# Side-chain replacements in a nanobody against pyrroline-5-carboxylate reductase

Target, pyrroline-5-carboxylate reductase from Campylobacterales: MPNLAASVGASMTTLTGDENYKAEAQELLGAIGKTRWLSSEKEIDIATGLAGSGPAYLSLIAEALTDGAVKQGLKRDDAMAIMRGLFGGFGELIQDIHPALLKDGVMSPGGTTAAGYGALEDGNVRSSCMSAIEKAYKRATEL

Starting nanobody, numbered sequentially along its chain: DVQLQASGGGSVQAGGSLRLSCVASQNINSFYFMGWYRQVPGSQRERVALISEVKTEYAGSVEGRFTISRDNAKNSIYLQMNNLKPEDSAVYYCRAYGWGSYWGQGTQVTVSS

Co-folded model of the target and the binder:
Amino acid sequence: MPNLAASVGASMTTLTGDENYKAEAQELLGAIGKTRWLSSEKEIDIATGLAGSGPAYLSLIAEALTDGAVKQGLKRDDAMAIMRGLFGGFGELIQDIHPALLKDGVMSPGGTTAAGYGALEDGNVRSSCMSAIEKAYKRATEL
Amino acid sequence: DVQLQASGGGSVQAGGSLRLSCVASQNINSFYFMGWYRQVPGSQRERVALISEVKTEYAGSVEGRFTISRDNAKNSIYLQMNNLKPEDSAVYYCRAYGWGSYWGQGTQVTVSS
């Protein structure tokens, strides 16, 4: 496969290169996981920050939520089981439901979701995630 | 163990109405969302309507004609389908989203012109 660049992470392979080989490359690499064809090598570097490093970002969030539940009085084993169920179910939800619809659909007026979500916004979680992608991208361009 | 029982399908002429029902084996308040999907042979299932405690959402092709609703006391959701068109013919499935995703068995809707 001449002129093909690829990045592999967490069962997702991102590809770019000569469009004449797109279908063949995706079929070959699809045997080991999901694939996505991108327009440029710059886009591959951006995707590395998302797909390749994303498990570390999500692990931080999973651990923090578990610790938060323990702080409120749950046994750690129970908090872990609940967190694992949450991540599994979220993985299925996000396949079909846009994140904005998911958030709005579970956020009742004055409810517990609104309170917790507000705390995350006060803590700049959104901008921190955006910065993580930027920094991972910049690092990828230096390698 | 979650079970969903869909019913109410049938044959109807274009312009007619049908009402689908889906009964869950457990309290539907335990789900984040429930919804209706449909599938014609050779195509992927497509989402028709989605409902939570606070929000509904519809596919553009059915908006204004279909209404999703829920009845917590009966552990059920419904799809009222008005002004049916031949392109609405499909197998309709209900789905629930909680800790996992659960599907009901399909119910056939056939709209003749």
């Amino acid at each position: 496969m001449p002129n093909l660049a690829a990045s592999v992470g967490a069962s997702m392979t991102t590809l770019t290169g000569d469009e004449n080989y797109k279908a063949e490359a995706q079929e070959l690499l699809g045997a080991i996981g999901k694939t996505r064809w991108l327009s440029s090598e710059k886009e591959i570097d951006i995707a590395t920050g998302l797909a390749g490093s994303g498990p570390a970002y999500l692990s931080l969030i999973a651990e923090a939520l578990t610790d938060g539940a323990v702080k409120q009085g749950l046994k750690r084993d129970d908090a872990m089981a609940i967190m694992r169920g949450l991540f599994g179910g979220f993985g299925e939800l996000i396949q079909d439901i846009h994140p904005a619809l998911l958030k709005d659909g579970v956020m009742s007026p004055g409810g517990t979701t609104a309170a917790g979500y507000g705390a995350l916004e006060d803590g700049n979680v959104r901008s921190s995630c955006m910065s993580a992608i930027e920094k991972a991208y910049k690092r990828a361009t230096e390698l | 163990d979650v079970q969903l029982q869909a019913s109410g399908g049938g044959s109807v002429q274009a312009g007619g109405s049908l009402r689908l029902s889906c009964v869950a084996s457990q309290n539907i308040n335990s789900f984040y969302f429930m919804g209706w999907y449909r599938q014609v042979p050779g195509s992927q299932r497509e989402r028709v309507a989605l409902i939570s405690e606070v929000k509904t959402e519809y596919a553009g092709s059915v908006e204004g004609r279909f209404t999703i609703s829920r009845d917590n006391a009966k552990n059920s959701i419904y799809l009222q389908m008005n002004n049916l068109k031949p392109e609405d013919s499909a197998v309709y499935y209900c789905r629930a989203y909680g800790w996992g995703s659960y599907w009901g068995q399909g119910t056939q809707v056939t709209v003749s012109s």

Every structure and binding effect described here was computed rather than measured.

## K55->I

Replacing the binder's K55, in CDR2, with isoleucine was predicted to boost binding. Lysine had rested against target L101 and D104, whereas isoleucine met L101 and G105, and binder F33 gained contacts with target L93 and V106. A nonpolar side chain probably suited L101 better. This design became the parent sequence, the basis for further replacements until a design surpassed it.

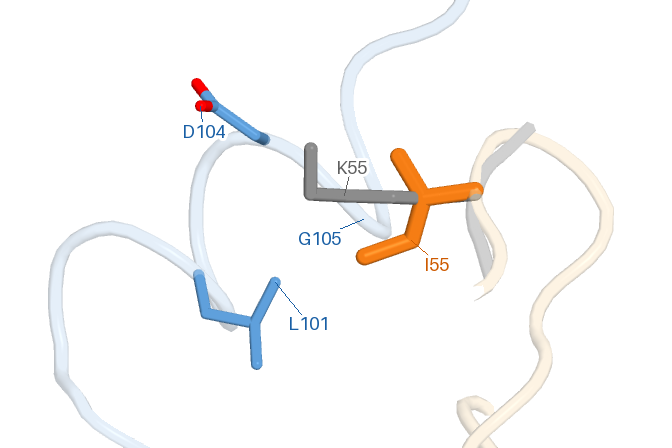
K55->I, with the old side chain in gray, the new one in orange and target L101, D104 and G105 in blue. These views use one predicted model apiece and draw its polar contacts as dashes; a bond that most other predictions lack is treated as absent in the text.

## Y97->F

In CDR3, Y97->F left predicted binding about the same. Removing the hydroxyl cost a hydrogen bond to target D96, while the ring stayed against target L93 and I97. The bond apparently offered little net benefit, and the parent sequence kept Y97.

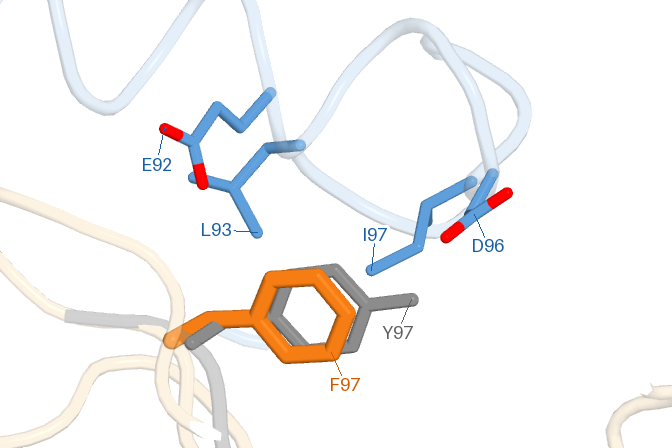
Y97->F beside target E92, L93, D96 and I97.

## Y32->W, T56->A and W99->L

Together, Y32->W, T56->A and W99->L were predicted to boost binding, and all three entered the parent sequence. In CDR1, tryptophan kept tyrosine's contacts with target L93 and V106 and added L86, G89 and F90, covering more of a nonpolar helical surface. In CDR3, L99 lay against target G85 and L86, giving up W99's contact with I82 and its backbone hydrogen bond to G89. Binder position 56 had no lasting contact before or after. This design alone could not apportion the credit.

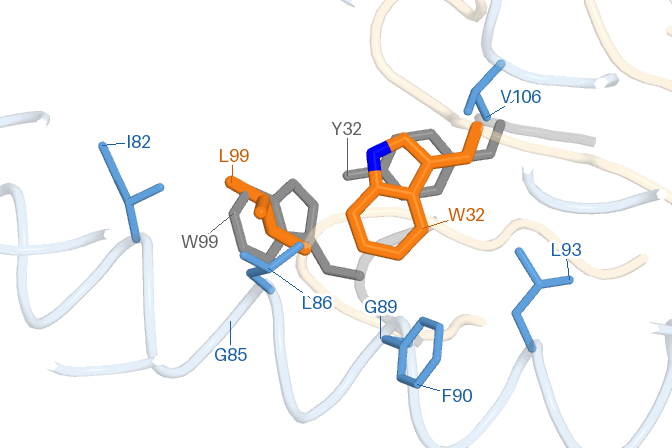
W99->L and Y32->W with target I82, G85, L86, G89, F90, L93 and V106.

## W32->Y

The reversal W32->Y diminished predicted binding. Tyrosine held on to target V106 but no longer reached L86, G89, F90 or L93. This isolated the value of binder W32, whose larger ring probably buried more of that patch.

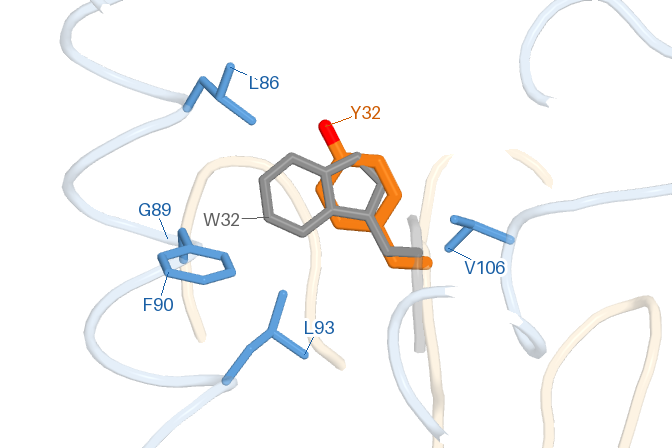
W32->Y among target L86, G89, F90, L93 and V106.

## G98->A

Modelled binding was essentially unchanged by G98->A in CDR3. Both residues only grazed target G85 and G89, so the added methyl group found no new partner. The parent sequence retained glycine.

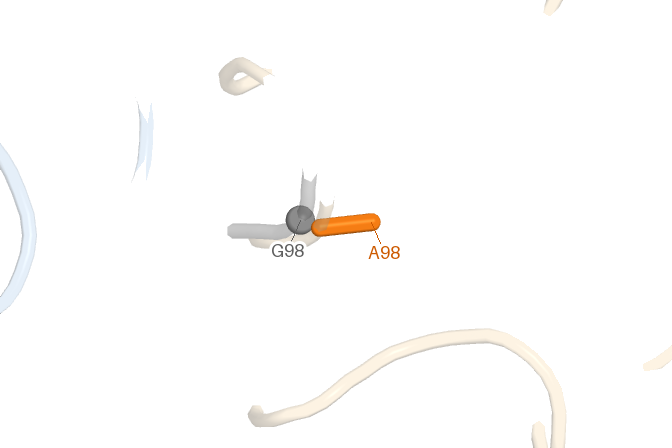
G98->A, with no target residue near enough to be drawn.

## I55->Y, L99->Y and S101->Y

The combination of I55->Y, L99->Y and S101->Y was predicted to diminish binding sharply. Binder Y55 kept target L101 and G105, adding D104 and a hydrogen bond to the L101 backbone. In CDR3, Y99 retained target G85 but lost L86, and Y101 touched target E92 as serine had. Losing L86 may have mattered, but the contacts did not explain so large a decline.

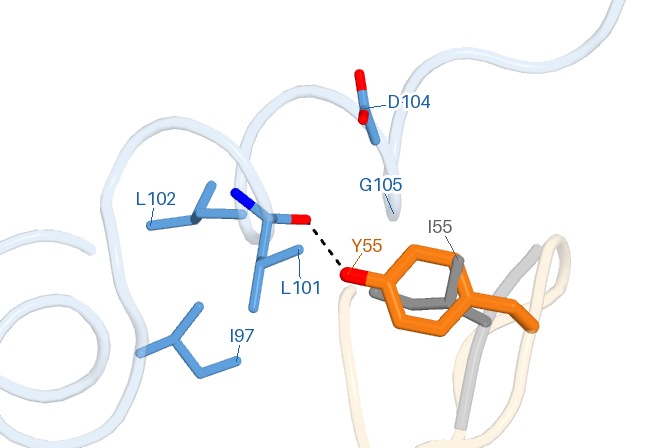
I55->Y near target L101, D104 and G105.

## L99->A

Shortening the side chain with L99->A diminished computed binding. Alanine still met target G85 but fell short of L86, suggesting that contact between the two leucines helped hold CDR3 against the helix.

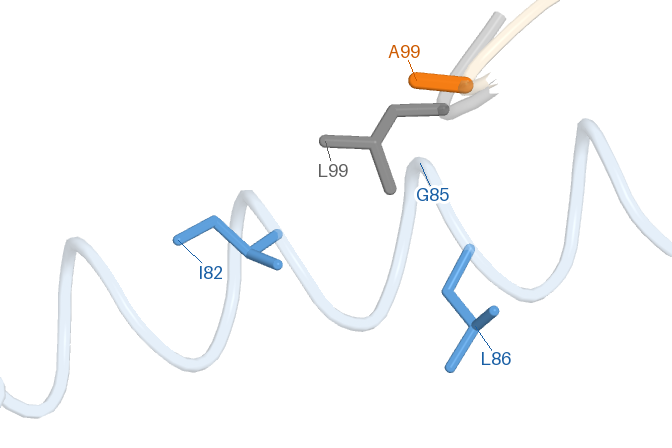
L99->A opposite target I82, G85 and L86.

## Y97->F alongside W32, A56 and L99

This time Y97->F was predicted to boost binding, and it was carried forward. The ring stayed against target E92 and L93 and again lost its hydrogen bond to D96, but binder R47 and L50 now settled against that aspartate. Removing the hydroxyl may have let them approach. The same replacement had been neutral earlier, so its value apparently depended on the surrounding sequence.

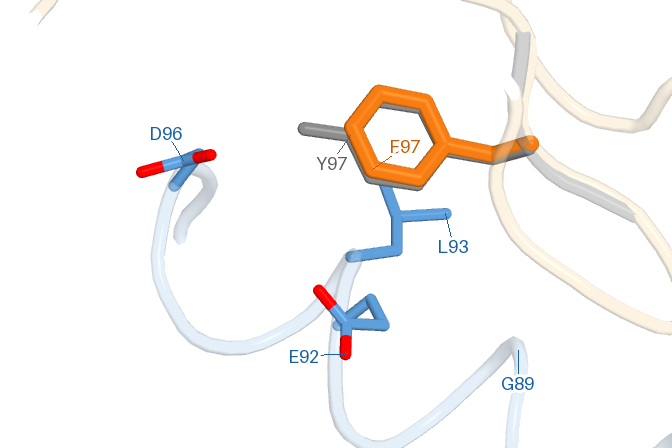
Y97->F with target G89, E92, L93 and D96.

## R95->N

A large drop in predicted binding followed R95->N in CDR3. Arginine had formed salt bridges with target E92 and D96, whereas the short, neutral asparagine made no stable contact. Binder R47 and L50 also lost their packing against D96. This acidic pair seemed to call for a long, positively charged partner.

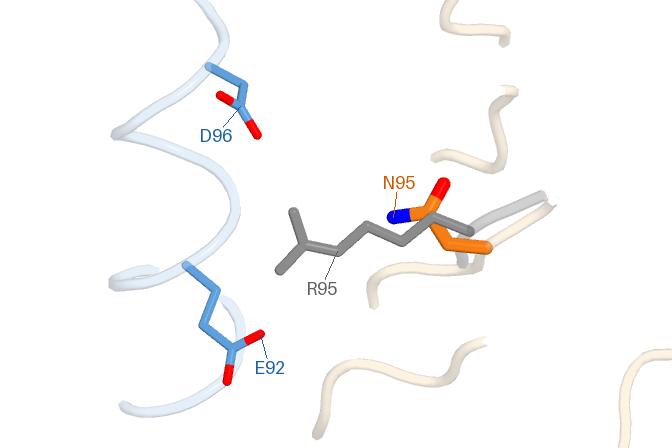
R95->N facing target E92 and D96.

## E53->D, F97->L and L99->E

Combining E53->D, F97->L and L99->E greatly diminished modelled binding. In CDR2, position 53 lost its marginal contact with target G105. Binder L97 kept target L93 but lost E92, and E99 kept target G85 but lost L86. Binder W32, F33 and R47 also lost packing against target F90, I97 and D96, respectively. A charge beside nonpolar surface and the missing ring were both plausible causes.

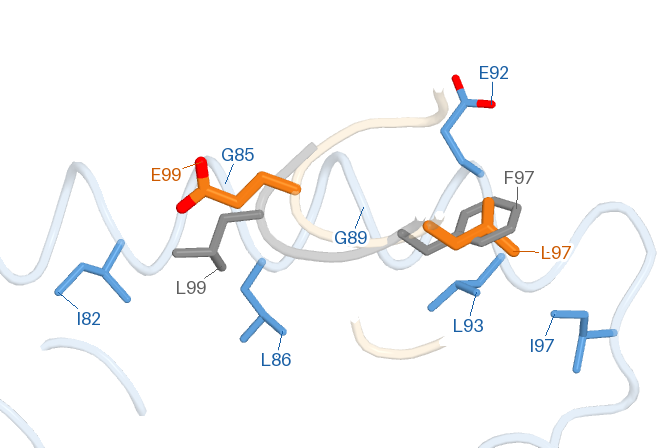
L99->E and F97->L along target G85, L86, E92 and L93.

## F97->N

F97->N was predicted to diminish binding severely. Asparagine touched target L93 but not E92, and binder W32, F33 and Y37 lost packing against target F90, I97 and D96, respectively. A small polar amide probably could not support the surrounding interface as the ring had.

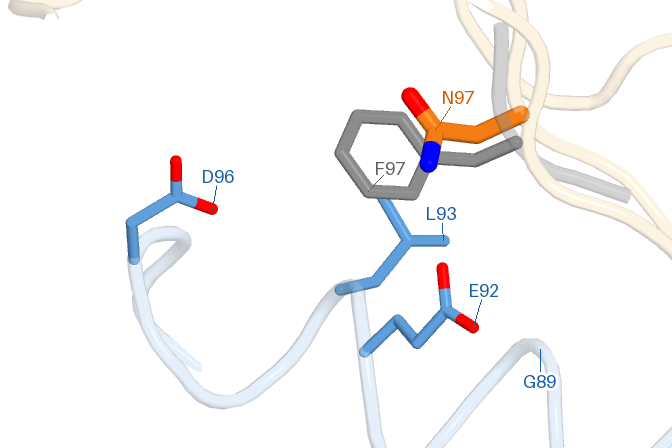
F97->N beside target G89, E92, L93 and D96.

## F33->L

In CDR1, F33->L diminished expected binding. Leucine retained target I97 and L102 but lost L93 and G105. Although binder W32, I55 and F97 each gained a contact, R47 and L50 stopped packing against target D96, and R95 lost its salt bridge to target E92. The broader phenyl ring may have helped seat its neighbours.

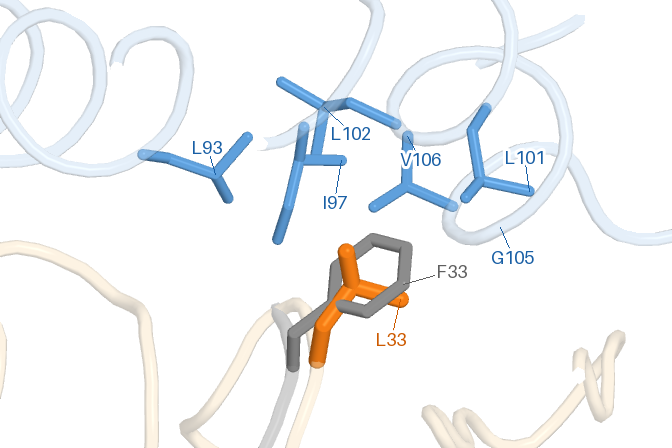
F33->L among target L93, I97, L102 and G105.

## V54->I

V54->I in CDR2 made little difference to predicted binding and was not kept. Valine had touched only target G105, while isoleucine also reached V106 and the loop residues M107 and S108. Extra contact here brought no evident benefit.

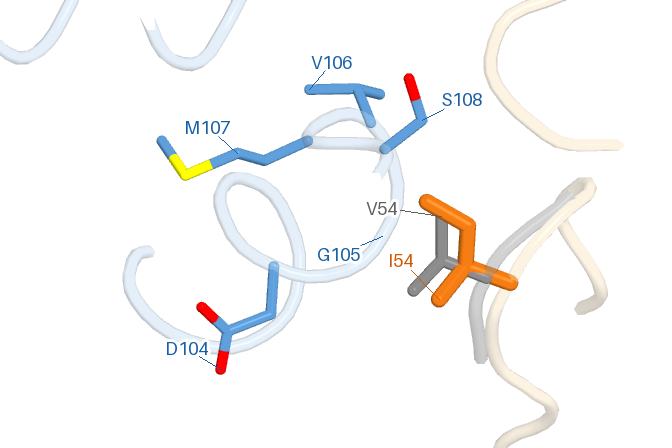
V54->I near target G105, V106, M107 and S108.

## W32->Y, G98->E and L99->V

With W32->Y, G98->E and L99->V, computed binding diminished steeply. Binder Y32 lost target L86, G89 and F90, and V99 also lost L86. Binder E98 found no steady partner where glycine had skimmed the helix. Elsewhere, F33 lost target L93, and R47 and L50 their packing against target D96. Uncovering the nonpolar patch probably contributed, as with W32->Y alone.

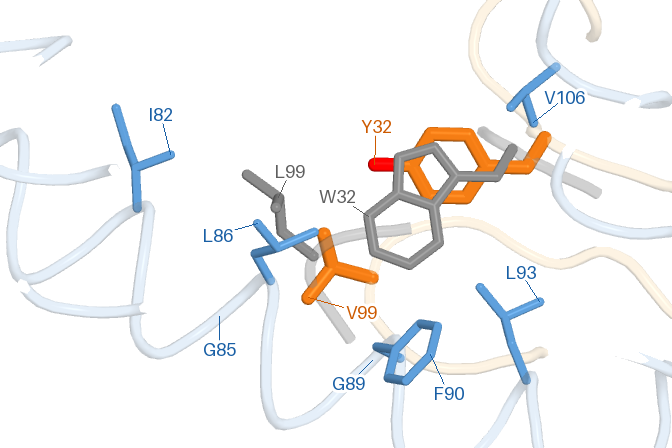
W32->Y and L99->V with target G85, L86, G89, F90, L93 and V106.

## W32->M, F33->Y and E53->T

The design carrying W32->M, F33->Y and E53->T was predicted to bind far more weakly. Methionine met target G89 and L93 but not L86, F90 or V106. Binder Y33 kept phenylalanine's contacts and added a hydrogen bond to the backbone of target L101, while T53, like glutamate, only brushed target G105. Binder G100 gained a backbone hydrogen bond with target G85. The new bonds may have been too little to offset tryptophan's lost coverage.

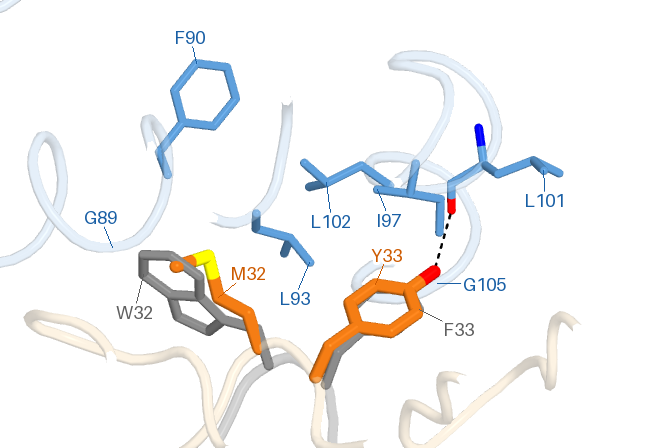
F33->Y and W32->M with target G89, F90, L93, I97 and L101.

## L50->M

Predicted binding held roughly steady after L50->M in CDR2. Methionine stayed against target D96 but lost I97, a contact that appeared dispensable for this position. Leucine remained in the parent sequence.

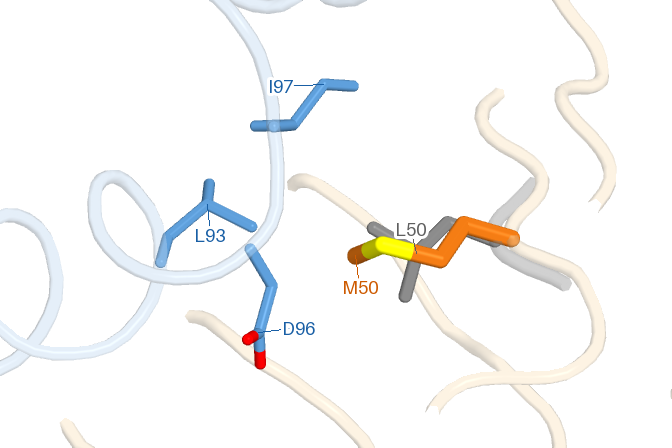
L50->M beside target L93, D96 and I97.

## E53->Y, R95->N and G100->K

Made together, E53->Y, R95->N and G100->K strongly diminished modelled binding. Where glutamate had scarcely met the target, Y53 lay against target V106 and hydrogen-bonded to its backbone. However, N95 lost both salt bridges, and K100 in CDR3 lost glycine's faint contacts with target G85 and G89. Binder W32, L50 and S101 each lost a contact too. R95->N had been very costly alone, making it a likely contributor.

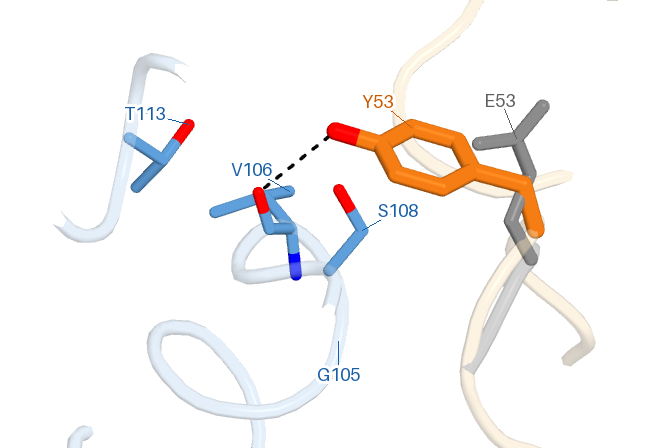
E53->Y near target G105, V106, S108 and T113.

## F97->I

F97->I was predicted to diminish binding greatly. Isoleucine kept target L93 but lost E92, and binder L50 parted from target D96. Since both isoleucine and asparagine fared poorly, the flat ring probably mattered more than nonpolar character alone.

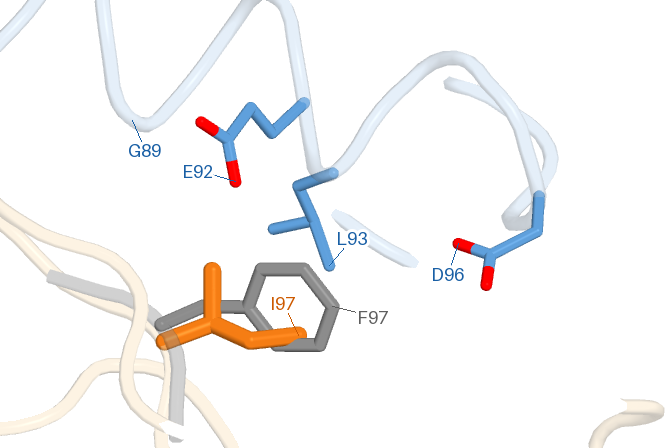
F97->I opposite target G89, E92, L93 and D96.

## The resulting nanobody

The best design arose from the second Y97->F replacement and also carried Y32->W, K55->I, T56->A and W99->L. It was predicted to bind far better than the starting nanobody, with a confidently modelled interface.

Final sequence: DVQLQASGGGSVQAGGSLRLSCVASQNINSFWFMGWYRQVPGSQRERVALISEVIAEYAGSVEGRFTISRDNAKNSIYLQMNNLKPEDSAVYYCRAFGLGSYWGQGTQVTVSS

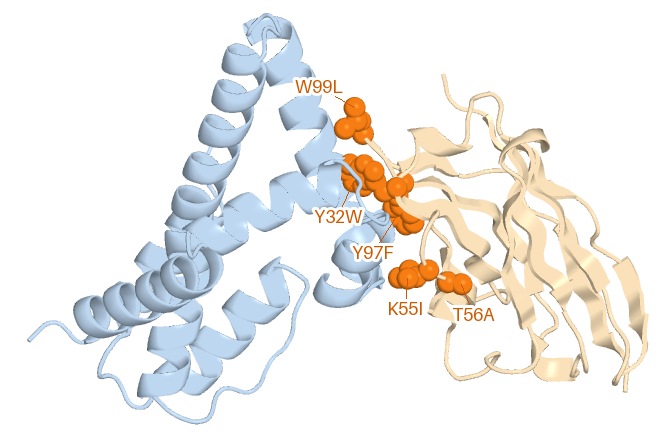
The whole complex, with the target in pale blue, the binder in pale orange and side chains that differ from the start as orange spheres.

## What this target wanted from a binder

The predictions favored broad nonpolar coverage of the target's helices, with a positive charge facing its acidic pair. On the binder, that meant tryptophan at 32 across target L86, G89, F90, L93 and V106, phenylalanine at 33 and 97 around target L93, and arginine at 95 bridging target E92 and D96. They also favored leucine at 99, reaching target L86, and isoleucine over lysine at 55, beside target L101. Binder Y37 and R47 supplied hydrogen bonds to target D96, and S52 one to target G105, though none of the three was varied.

Conservative replacements at binder positions 50, 54 and 98 were tolerated without gain. The predictions disfavored shrinking W32, removing the rings at 33 or 97, losing the charge and reach of R95, and giving up target L86 from position 99. New hydrogen bonds elsewhere did not rescue designs that sacrificed these features.